A phenylalanine on a helix of Dscam12, from Nephilidae, is the landmark of this site: both contact helices of the starting 83-residue minibinder rest against its ring. Nothing here comes from a binding experiment, and every structure and outcome is a prediction.

Target sequence: MFYLCFWLYLSFDNDLTTSFYQIIVVSQHYVVEVYDEFVPPGSTAVLRCHIPGFMEEYVSVMAWREEPTGKIIQPTASLGSRYLTFPWGTLHIRNVETSFSHRSYKCQTRNRLTGEVVESTTAGRLIVSGNILHLK

Starting binder: DKKRQAVRTVKNEAKRYLKEAKSPKTKEFAREVQEILKQEDSPKEIARRIIPTLERMLKESGHLSDEILEIATEFMMILAAAQ

The predicted pose of the binder on its target:
Amino acid sequence: MFYLCFWLYLSFDNDLTTSFYQIIVVSQHYVVEVYDEFVPPGSTAVLRCHIPGFMEEYVSVMAWREEPTGKIIQPTASLGSRYLTFPWGTLHIRNVETSFSHRSYKCQTRNRLTGEVVESTTAGRLIVSGNILHLK
Amino acid sequence: DKKRQAVRTVKNEAKRYLKEAKSPKTKEFAREVQEILKQEDSPKEIARRIIPTLERMLKESGHLSDEILEIATEFMMILAAAQ
Repeated sequence: MFYLCFWLYLSFDNDLTTSFYQIIVVSQHYVVEVYDEFVPPGSTAVLRCHIPGFMEEYVSVMAWREEPTGKIIQPTASLGSRYLTFPWGTLHIRNVETSFSHRSYKCQTRNRLTGEVVESTTAGRLIVSGNILHLK
Repeated sequence: DKKRQAVRTVKNEAKRYLKEAKSPKTKEFAREVQEILKQEDSPKEIARRIIPTLERMLKESGHLSDEILEIATEFMMILAAAQ
């Protein structure tokens, strides 16, 4: 990748090289993942949609999908609810309970150049188990 | 002369890929490059026109196959070497 870009840059103008590089990058096979999150009961879980660094300029999170329910969590659909989504690609789940340990979340992303929608290959589970800190 | 040789090489390779490519989409790309070669003599202008061809095909399909990307890279490298 770098050698090819360097060669093209030396031989062609900047705009041509950048345009071809952009096509190569957005056409690469990549994986979007959501990791499991360990959280105590009563706290807020923060799930992050992990997009590879080379795709971060082109790919953004548009929604989250809860399994097994199939519920779609969107910024406008989360008003006043336990679920909050943020433009930078995180999902906040407030006041988690032990019952949430059977749920998992996939992020749904959109490529702004191709319009392609890609869902994460993994679903992040909430592992609700905590250490209770005992103060004297 | 280097420029003419590079253009001839791309022309010959495009013709070969039309015959030998695995997928119809790859053959479509090779045909598009042949059409560019009928209209342009300059390696730089040919390369410049390959870009919007790839962009259009990418938008139509949502992706480009590894076969197309490898062939496009080959053509771009041949054309770049003539500069």

That residue is target Phe20, which meets Ile51 and Leu54 from binder helix 3 and Ala72 and Met76 from helix 4. To one side, target Phe12 and Asp13 offer another ring and a negative charge. To the other lie target Ile23 and a loop carrying Thr114. Each variant is built on and compared with the parent sequence, meaning the best design so far.

## Variant 1: L64H+L79F

Binder Leu64, in the loop between helices 3 and 4, grazes target Ile23 and Ser27, while Leu79 in helix 4 brushes target Phe12. The variant ranks worse, and no reliable binding pose emerges. Such light contacts hardly explain the loss, though either leucine may support the binder's own fold.

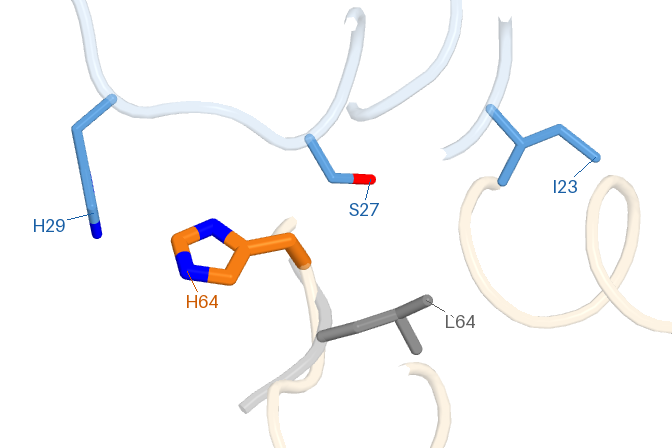
L64H, with the old side chain in gray, the new one in orange, and target Ile23, Ser27 and His29 in blue. Dashes in these pictures mark polar contacts in a single prediction; some don't hold up in repeat predictions, and the text doesn't count them.

## Variant 2: I51D+Q83P

Ile51 in binder helix 3 lies against target Leu16, Ser19, Phe20 and Ile23, and the binder's terminal Gln83 meets target Ser11 and Phe12. Predicted affinity falls, leaving the binder's placement uncertain. Burying a carboxylate on a largely nonpolar surface is a likely cost, although the proline may contribute.

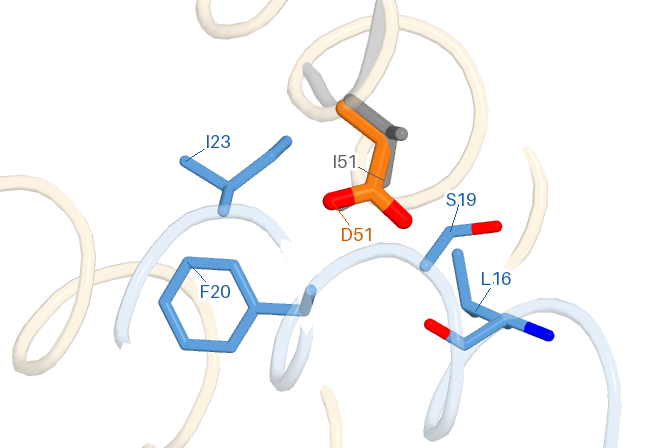
I51D overlaid on the parent's pose, with target Leu16, Ser19, Phe20 and Ile23.

## Variant 3: E55N+A80S

Glu55 in binder helix 3 touches target Ile23. Ala80 in helix 4 sits against target Phe12 and makes a backbone hydrogen bond to target Ser11. The pair ranks about level with the parent sequence and is not kept. Asn55 and Ser80 preserve the packing, which may explain why little changes despite the lost hydrogen bond.

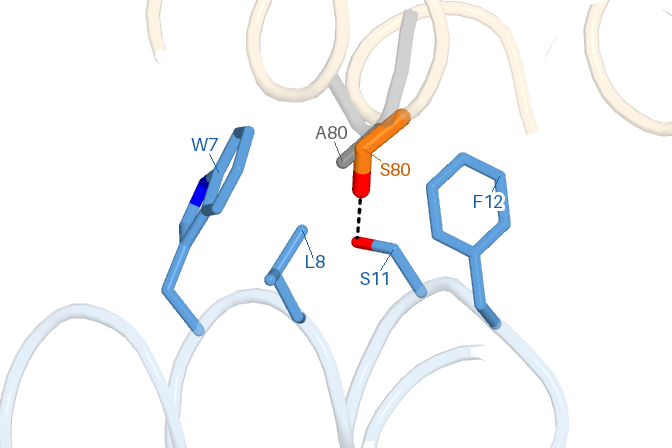
A80S beside target Trp7, Leu8, Ser11 and Phe12.

## Variant 4: T73V

Thr73 in binder helix 4 rests on target Leu4. Predicted affinity is essentially unchanged, so threonine stays. Valine, similar in shape but with a methyl in place of the hydroxyl, contacts target Phe20 as well as Leu4. The hydroxyl seems to matter little here.

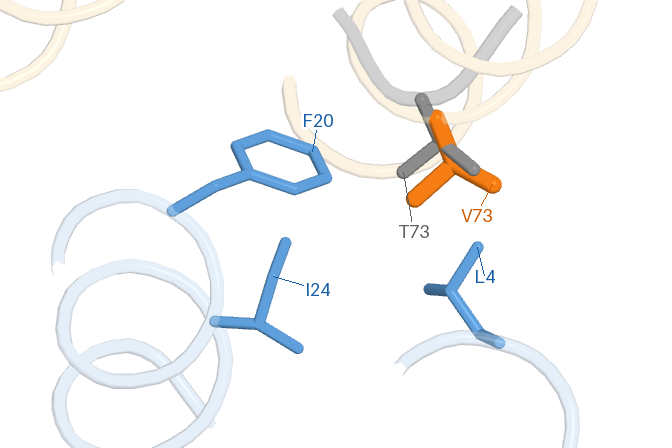
T73V with target Leu4, Phe20 and Ile24.

## Variant 5: L58F

Leu58, late in binder helix 3, leans on target Thr114. With phenylalanine there, the design underperforms in silico and has no dependable pose. Both side chains are hydrophobic, so the trouble probably lies in the size or rigid shape of the ring.

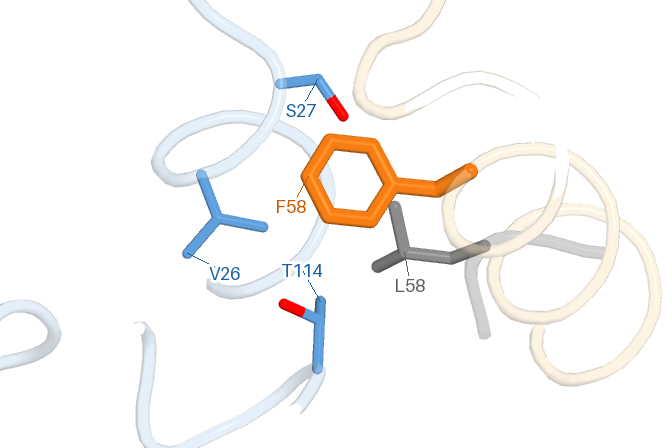
L58F near target Val26, Ser27 and Thr114.

## Variant 6: E55L+G62Y

Binder Glu55 contacts target Ile23, and Gly62 in the binder's loop only just reaches target Thr114 and Glu116. This variant ranks better and becomes the parent sequence.

Tyr62 now lies against Thr114 and Glu116, Leu55 skims target Ile23 and Leu113, and binder Leu58 gains target Val26. A ring covering surface that glycine leaves open is a plausible source of the gain, but the two substitutions are not tested separately.

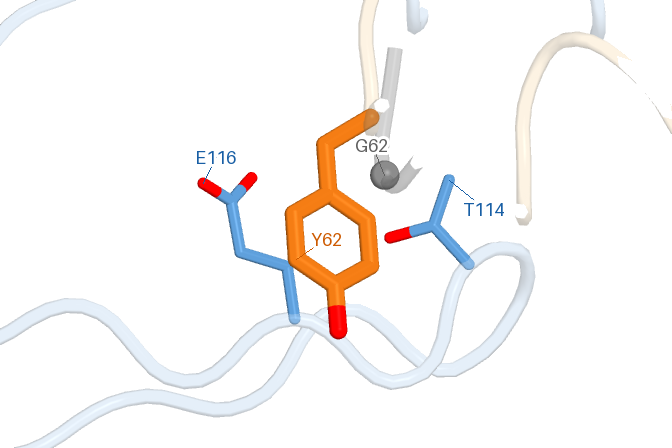
G62Y with target Thr114 and Glu116.

## Variant 7: L64A+A80V

The binder's loop residue Leu64 lightly touches target Ile23 and Ser27, while its Ala80 meets target Phe12 and bonds through the backbone to Ser11. Predicted affinity falls steeply, and no convincing complex results. Branched valine may crowd a spot that accepts serine, and trimming Leu64 may loosen the loop.

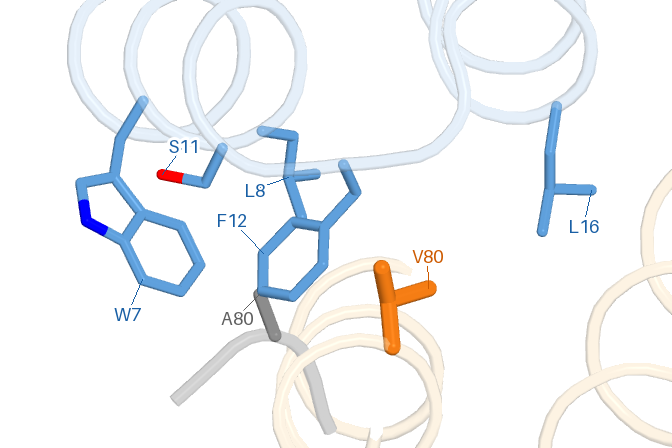
A80V among target Trp7, Leu8, Ser11, Phe12 and Leu16.

## Variant 8: L58D

In the current parent sequence, binder Leu58 nestles against target Ile23, Val26 and Thr114. Aspartate is predicted to weaken binding greatly, and the binder cannot be placed with confidence. A charge would have to shed water here with no opposite charge to compensate. Taken with L58F, this suggests a need for a nonpolar side chain of moderate size.

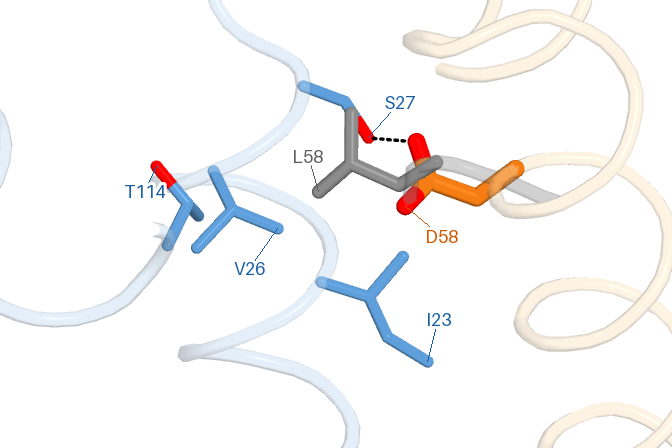
L58D facing target Ile23, Val26, Ser27 and Thr114.

## Variant 9: A47V+L54F

Both positions belong to binder helix 3, where Ala47 abuts target Phe12 and Leu54 contacts target Phe20 and Ile23. The variant ranks far worse, with no trustworthy pose. Each substitution adds bulk where the surfaces already meet, so either could push the helix away from the target.

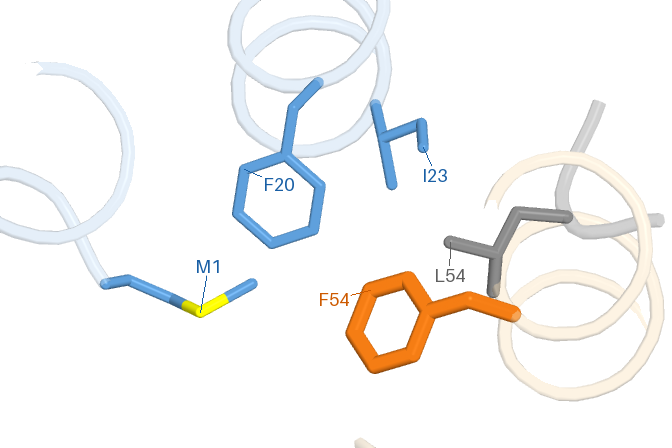
L54F with target Met1, Phe20 and Ile23.

## Variant 10: K59E+Y62H

Lys59 in binder helix 3 grazes target Leu113 and Thr114, and binder Tyr62 covers target Thr114 and Glu116. Together the substitutions underperform in silico.

His62 trades that packing for a hydrogen bond to the Thr114 backbone, and Glu59 holds no lasting contact. Binder Ile51 and Leu55 gain packing with target Ile23, but Leu58 loses target Val26. The new contacts may not repay the lost ones, and the charge reversal could also cost something near acidic Glu116.

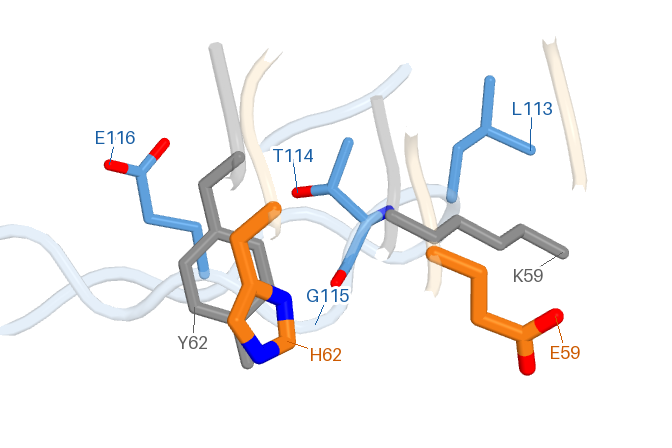
Y62H and K59E alongside target Leu113, Thr114, Gly115 and Glu116.

## Variant 11: A47K+L79Q

Binder Ala47 sits against target Phe12, which binder Leu79 only brushes. A large fall in predicted affinity follows, and the pose is unresolved. Long, charged lysine probably fits poorly where a methyl group meets an aromatic ring, though Gln79 may share the blame.

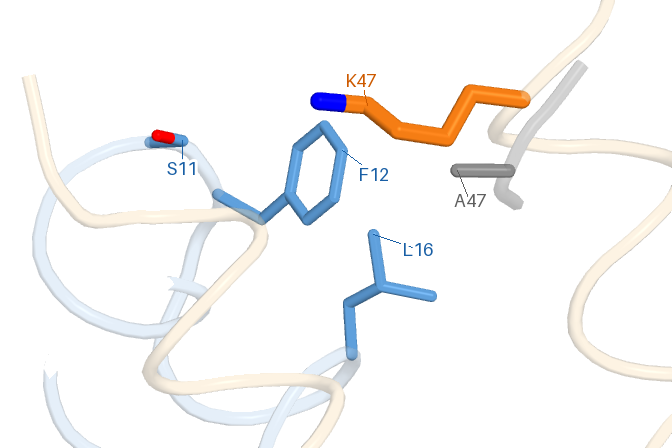
A47K superimposed on the parent's pose, with target Ser11, Phe12 and Leu16.

## Variant 12: R48Y+M76L

Arg48 in binder helix 3 forms a salt bridge with target Asp13, and Met76 in helix 4 spans target Phe12 and Phe20. The variant outperforms the parent sequence in silico, and both substitutions are carried forward.

Tyr48 hydrogen-bonds to Asp13 and packs against both it and target Leu16. Leu76 retains only Phe20, and binder Ala80 loses its backbone bond to target Ser11. Tyrosine may help by combining a polar tip with a broad packing surface, while leucine is less flexible than methionine and may be cheaper to hold in place.

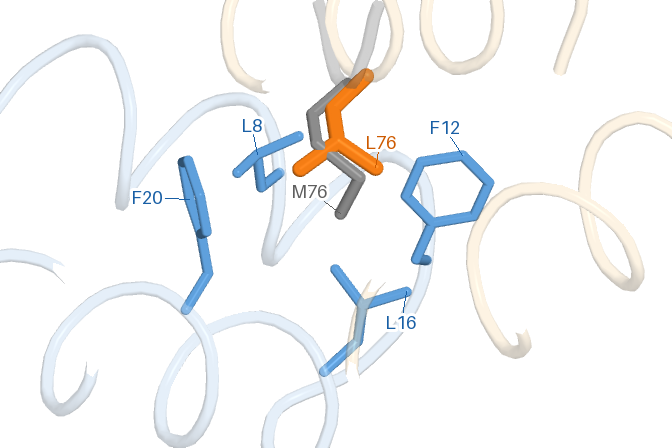
M76L among target Leu8, Phe12, Leu16 and Phe20.

## Variant 13: P52D+A80G

Pro52 in binder helix 3 has no persistent contact with the target, while binder Ala80 now rests on target Trp7 and Phe12. Predicted affinity rises, making this the parent sequence.

Asp52 also stays off the target, and Gly80 only skims Trp7, Ser11 and Phe12. The new contacts appear elsewhere: binder Lys44 regains a salt bridge with target Asp13, and Tyr48 hydrogen-bonds to the backbone of target Leu16. Removing a proline may relax helix 3, or glycine may let helix 4 settle differently.

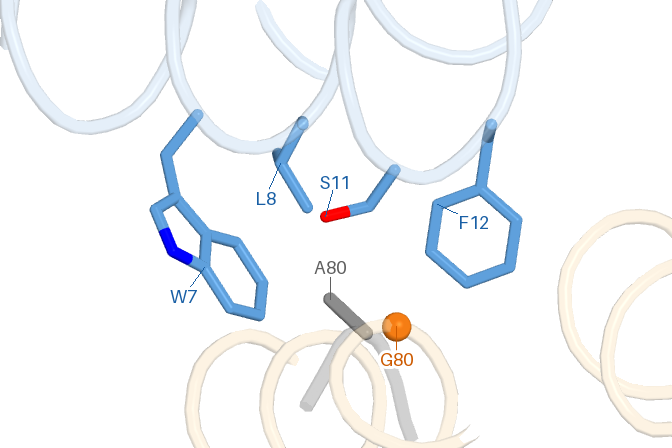
A80G next to target Trp7, Leu8, Ser11 and Phe12.

## Variant 14: L55W

Leu55 in binder helix 3 contacts only target Ile23. Tryptophan is predicted to strengthen binding and joins the parent sequence.

Trp55 hydrogen-bonds to target Ser19 and spreads over Gln22, Ile23, Val26 and Leu113. Binder Ile51 also picks up target Ile23, and binder His63 meets target His29. This gain belongs to a single substitution. The likely reason is that the indole bridges the target's helix and loop while offering a hydrogen bond donor, a combination that glutamate, asparagine and leucine do not achieve.

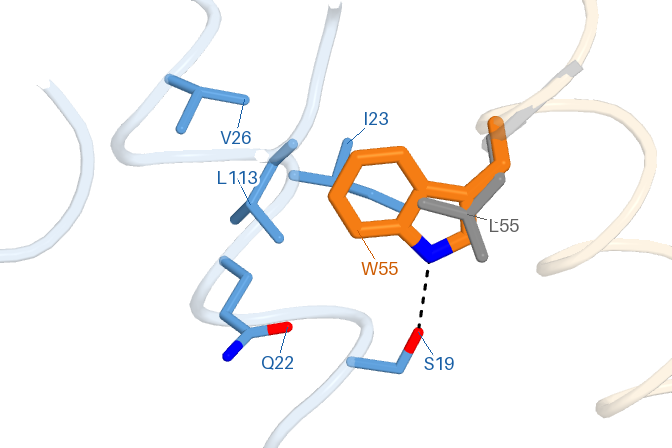
L55W with target Ser19, Gln22, Ile23, Val26 and Leu113.

## Variant 15: A47Y+Y48F

Binder Ala47 touches target Phe12, and its neighbor Tyr48 both packs and hydrogen-bonds with target Asp13 and Leu16. The design ranks far worse and yields no reliable pose. Phenylalanine lacks tyrosine's hydrogen-bonding hydroxyl, but crowding at position 47 could be enough, since every enlargement there accompanies a large loss.

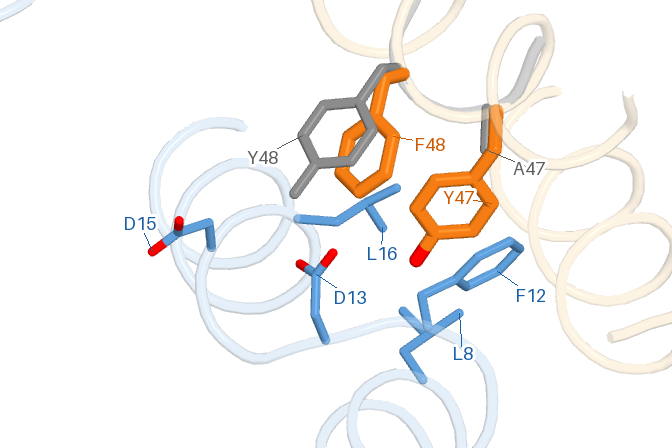
Y48F and A47Y laid onto the parent's pose, with target Leu8, Phe12, Asp13, Asp15 and Leu16.

## Variant 16: K44F+L76F

Lys44 in binder helix 3 lies along target Phe12 and pairs with Asp13, while binder Leu76 rests on target Phe20. Predicted affinity drops sharply, and the arrangement of the complex is uncertain. Phe44 cannot form the salt bridge, and a ring at position 76 may be too bulky. Either could account for the result.

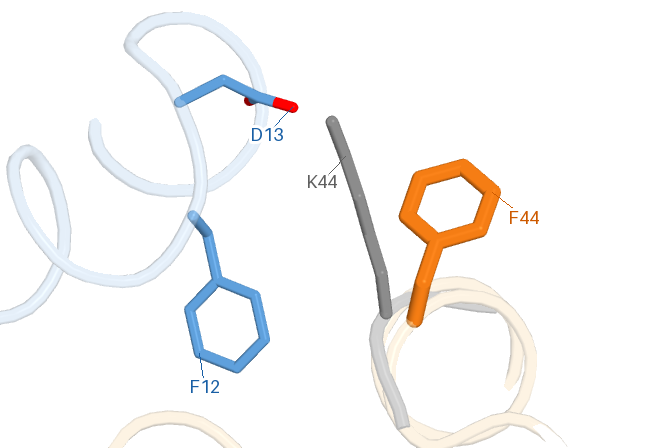
K44F placed on the parent's pose, beside target Phe12 and Asp13.

## Variant 17: Y62F+L76I

Binder Tyr62 lies on target Thr114 and Glu116, and binder Leu76 on target Phe20. The ranking hardly moves, so the parent sequence stands. Phe62 keeps the same partners, Ile76 touches target Phe12 as well as Phe20, and binder Ile51 gains target Leu16. At position 62, the ring appears to matter more than the hydroxyl.

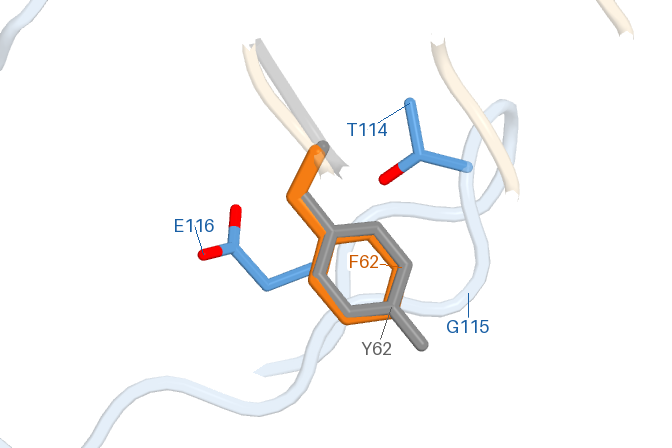
Y62F against target Thr114, Gly115 and Glu116.

## The resulting design

The best design is variant 14, which ranks far better than the start and has a confidently predicted interface. Relative to the starting binder, it carries R48Y+P52D+E55W+G62Y+M76L+A80G.

Final binder: DKKRQAVRTVKNEAKRYLKEAKSPKTKEFAREVQEILKQEDSPKEIAYRIIDTLWRMLKESYHLSDEILEIATEFLMILGAAQ

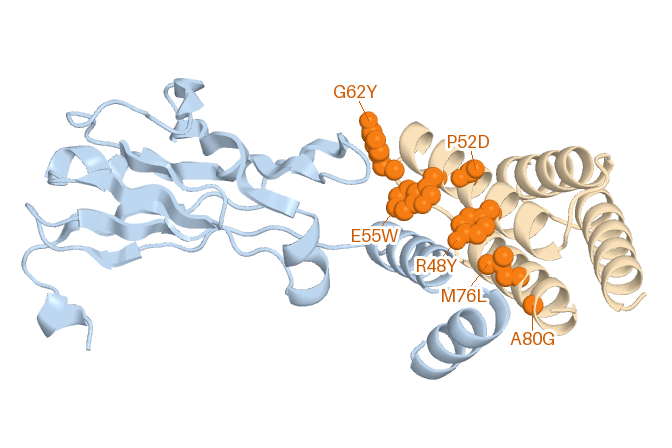
The whole final complex, with the target in pale blue, the binder in pale orange and side chains that differ from the start as orange spheres.

## What this target wants

The predictions favor a nonpolar center of moderately sized side chains: binder Ile51, Leu54, Leu58 and Leu76 along target Phe20, Ile23 and Val26. Binder Ala72, Thr73 and Met77 extend this surface from target Phe20 toward Leu4 and Trp7. Valine at binder position 73 and isoleucine at 76 appear tolerated.

Around that center, they favor aromatic rings. The clearest case is binder Trp55, reaching from target Ser19 to Leu113. Paired substitutions also support tyrosine or phenylalanine at 62, over target Thr114 and Glu116, and tyrosine at 48, which joins binder Lys44 in engaging target Asp13. Near target Phe12, small residues are preferred at binder positions 47 and 80, and helix 3 may do better without its proline.

The predictions argue most directly against aspartate or phenylalanine at binder position 58. With less certainty, because the substitutions come in pairs, they also disfavor a charge at 51, a ring at 54 or 76, anything larger than alanine at 47, valine at 80, and the loss of Lys44, Leu64 or Leu79.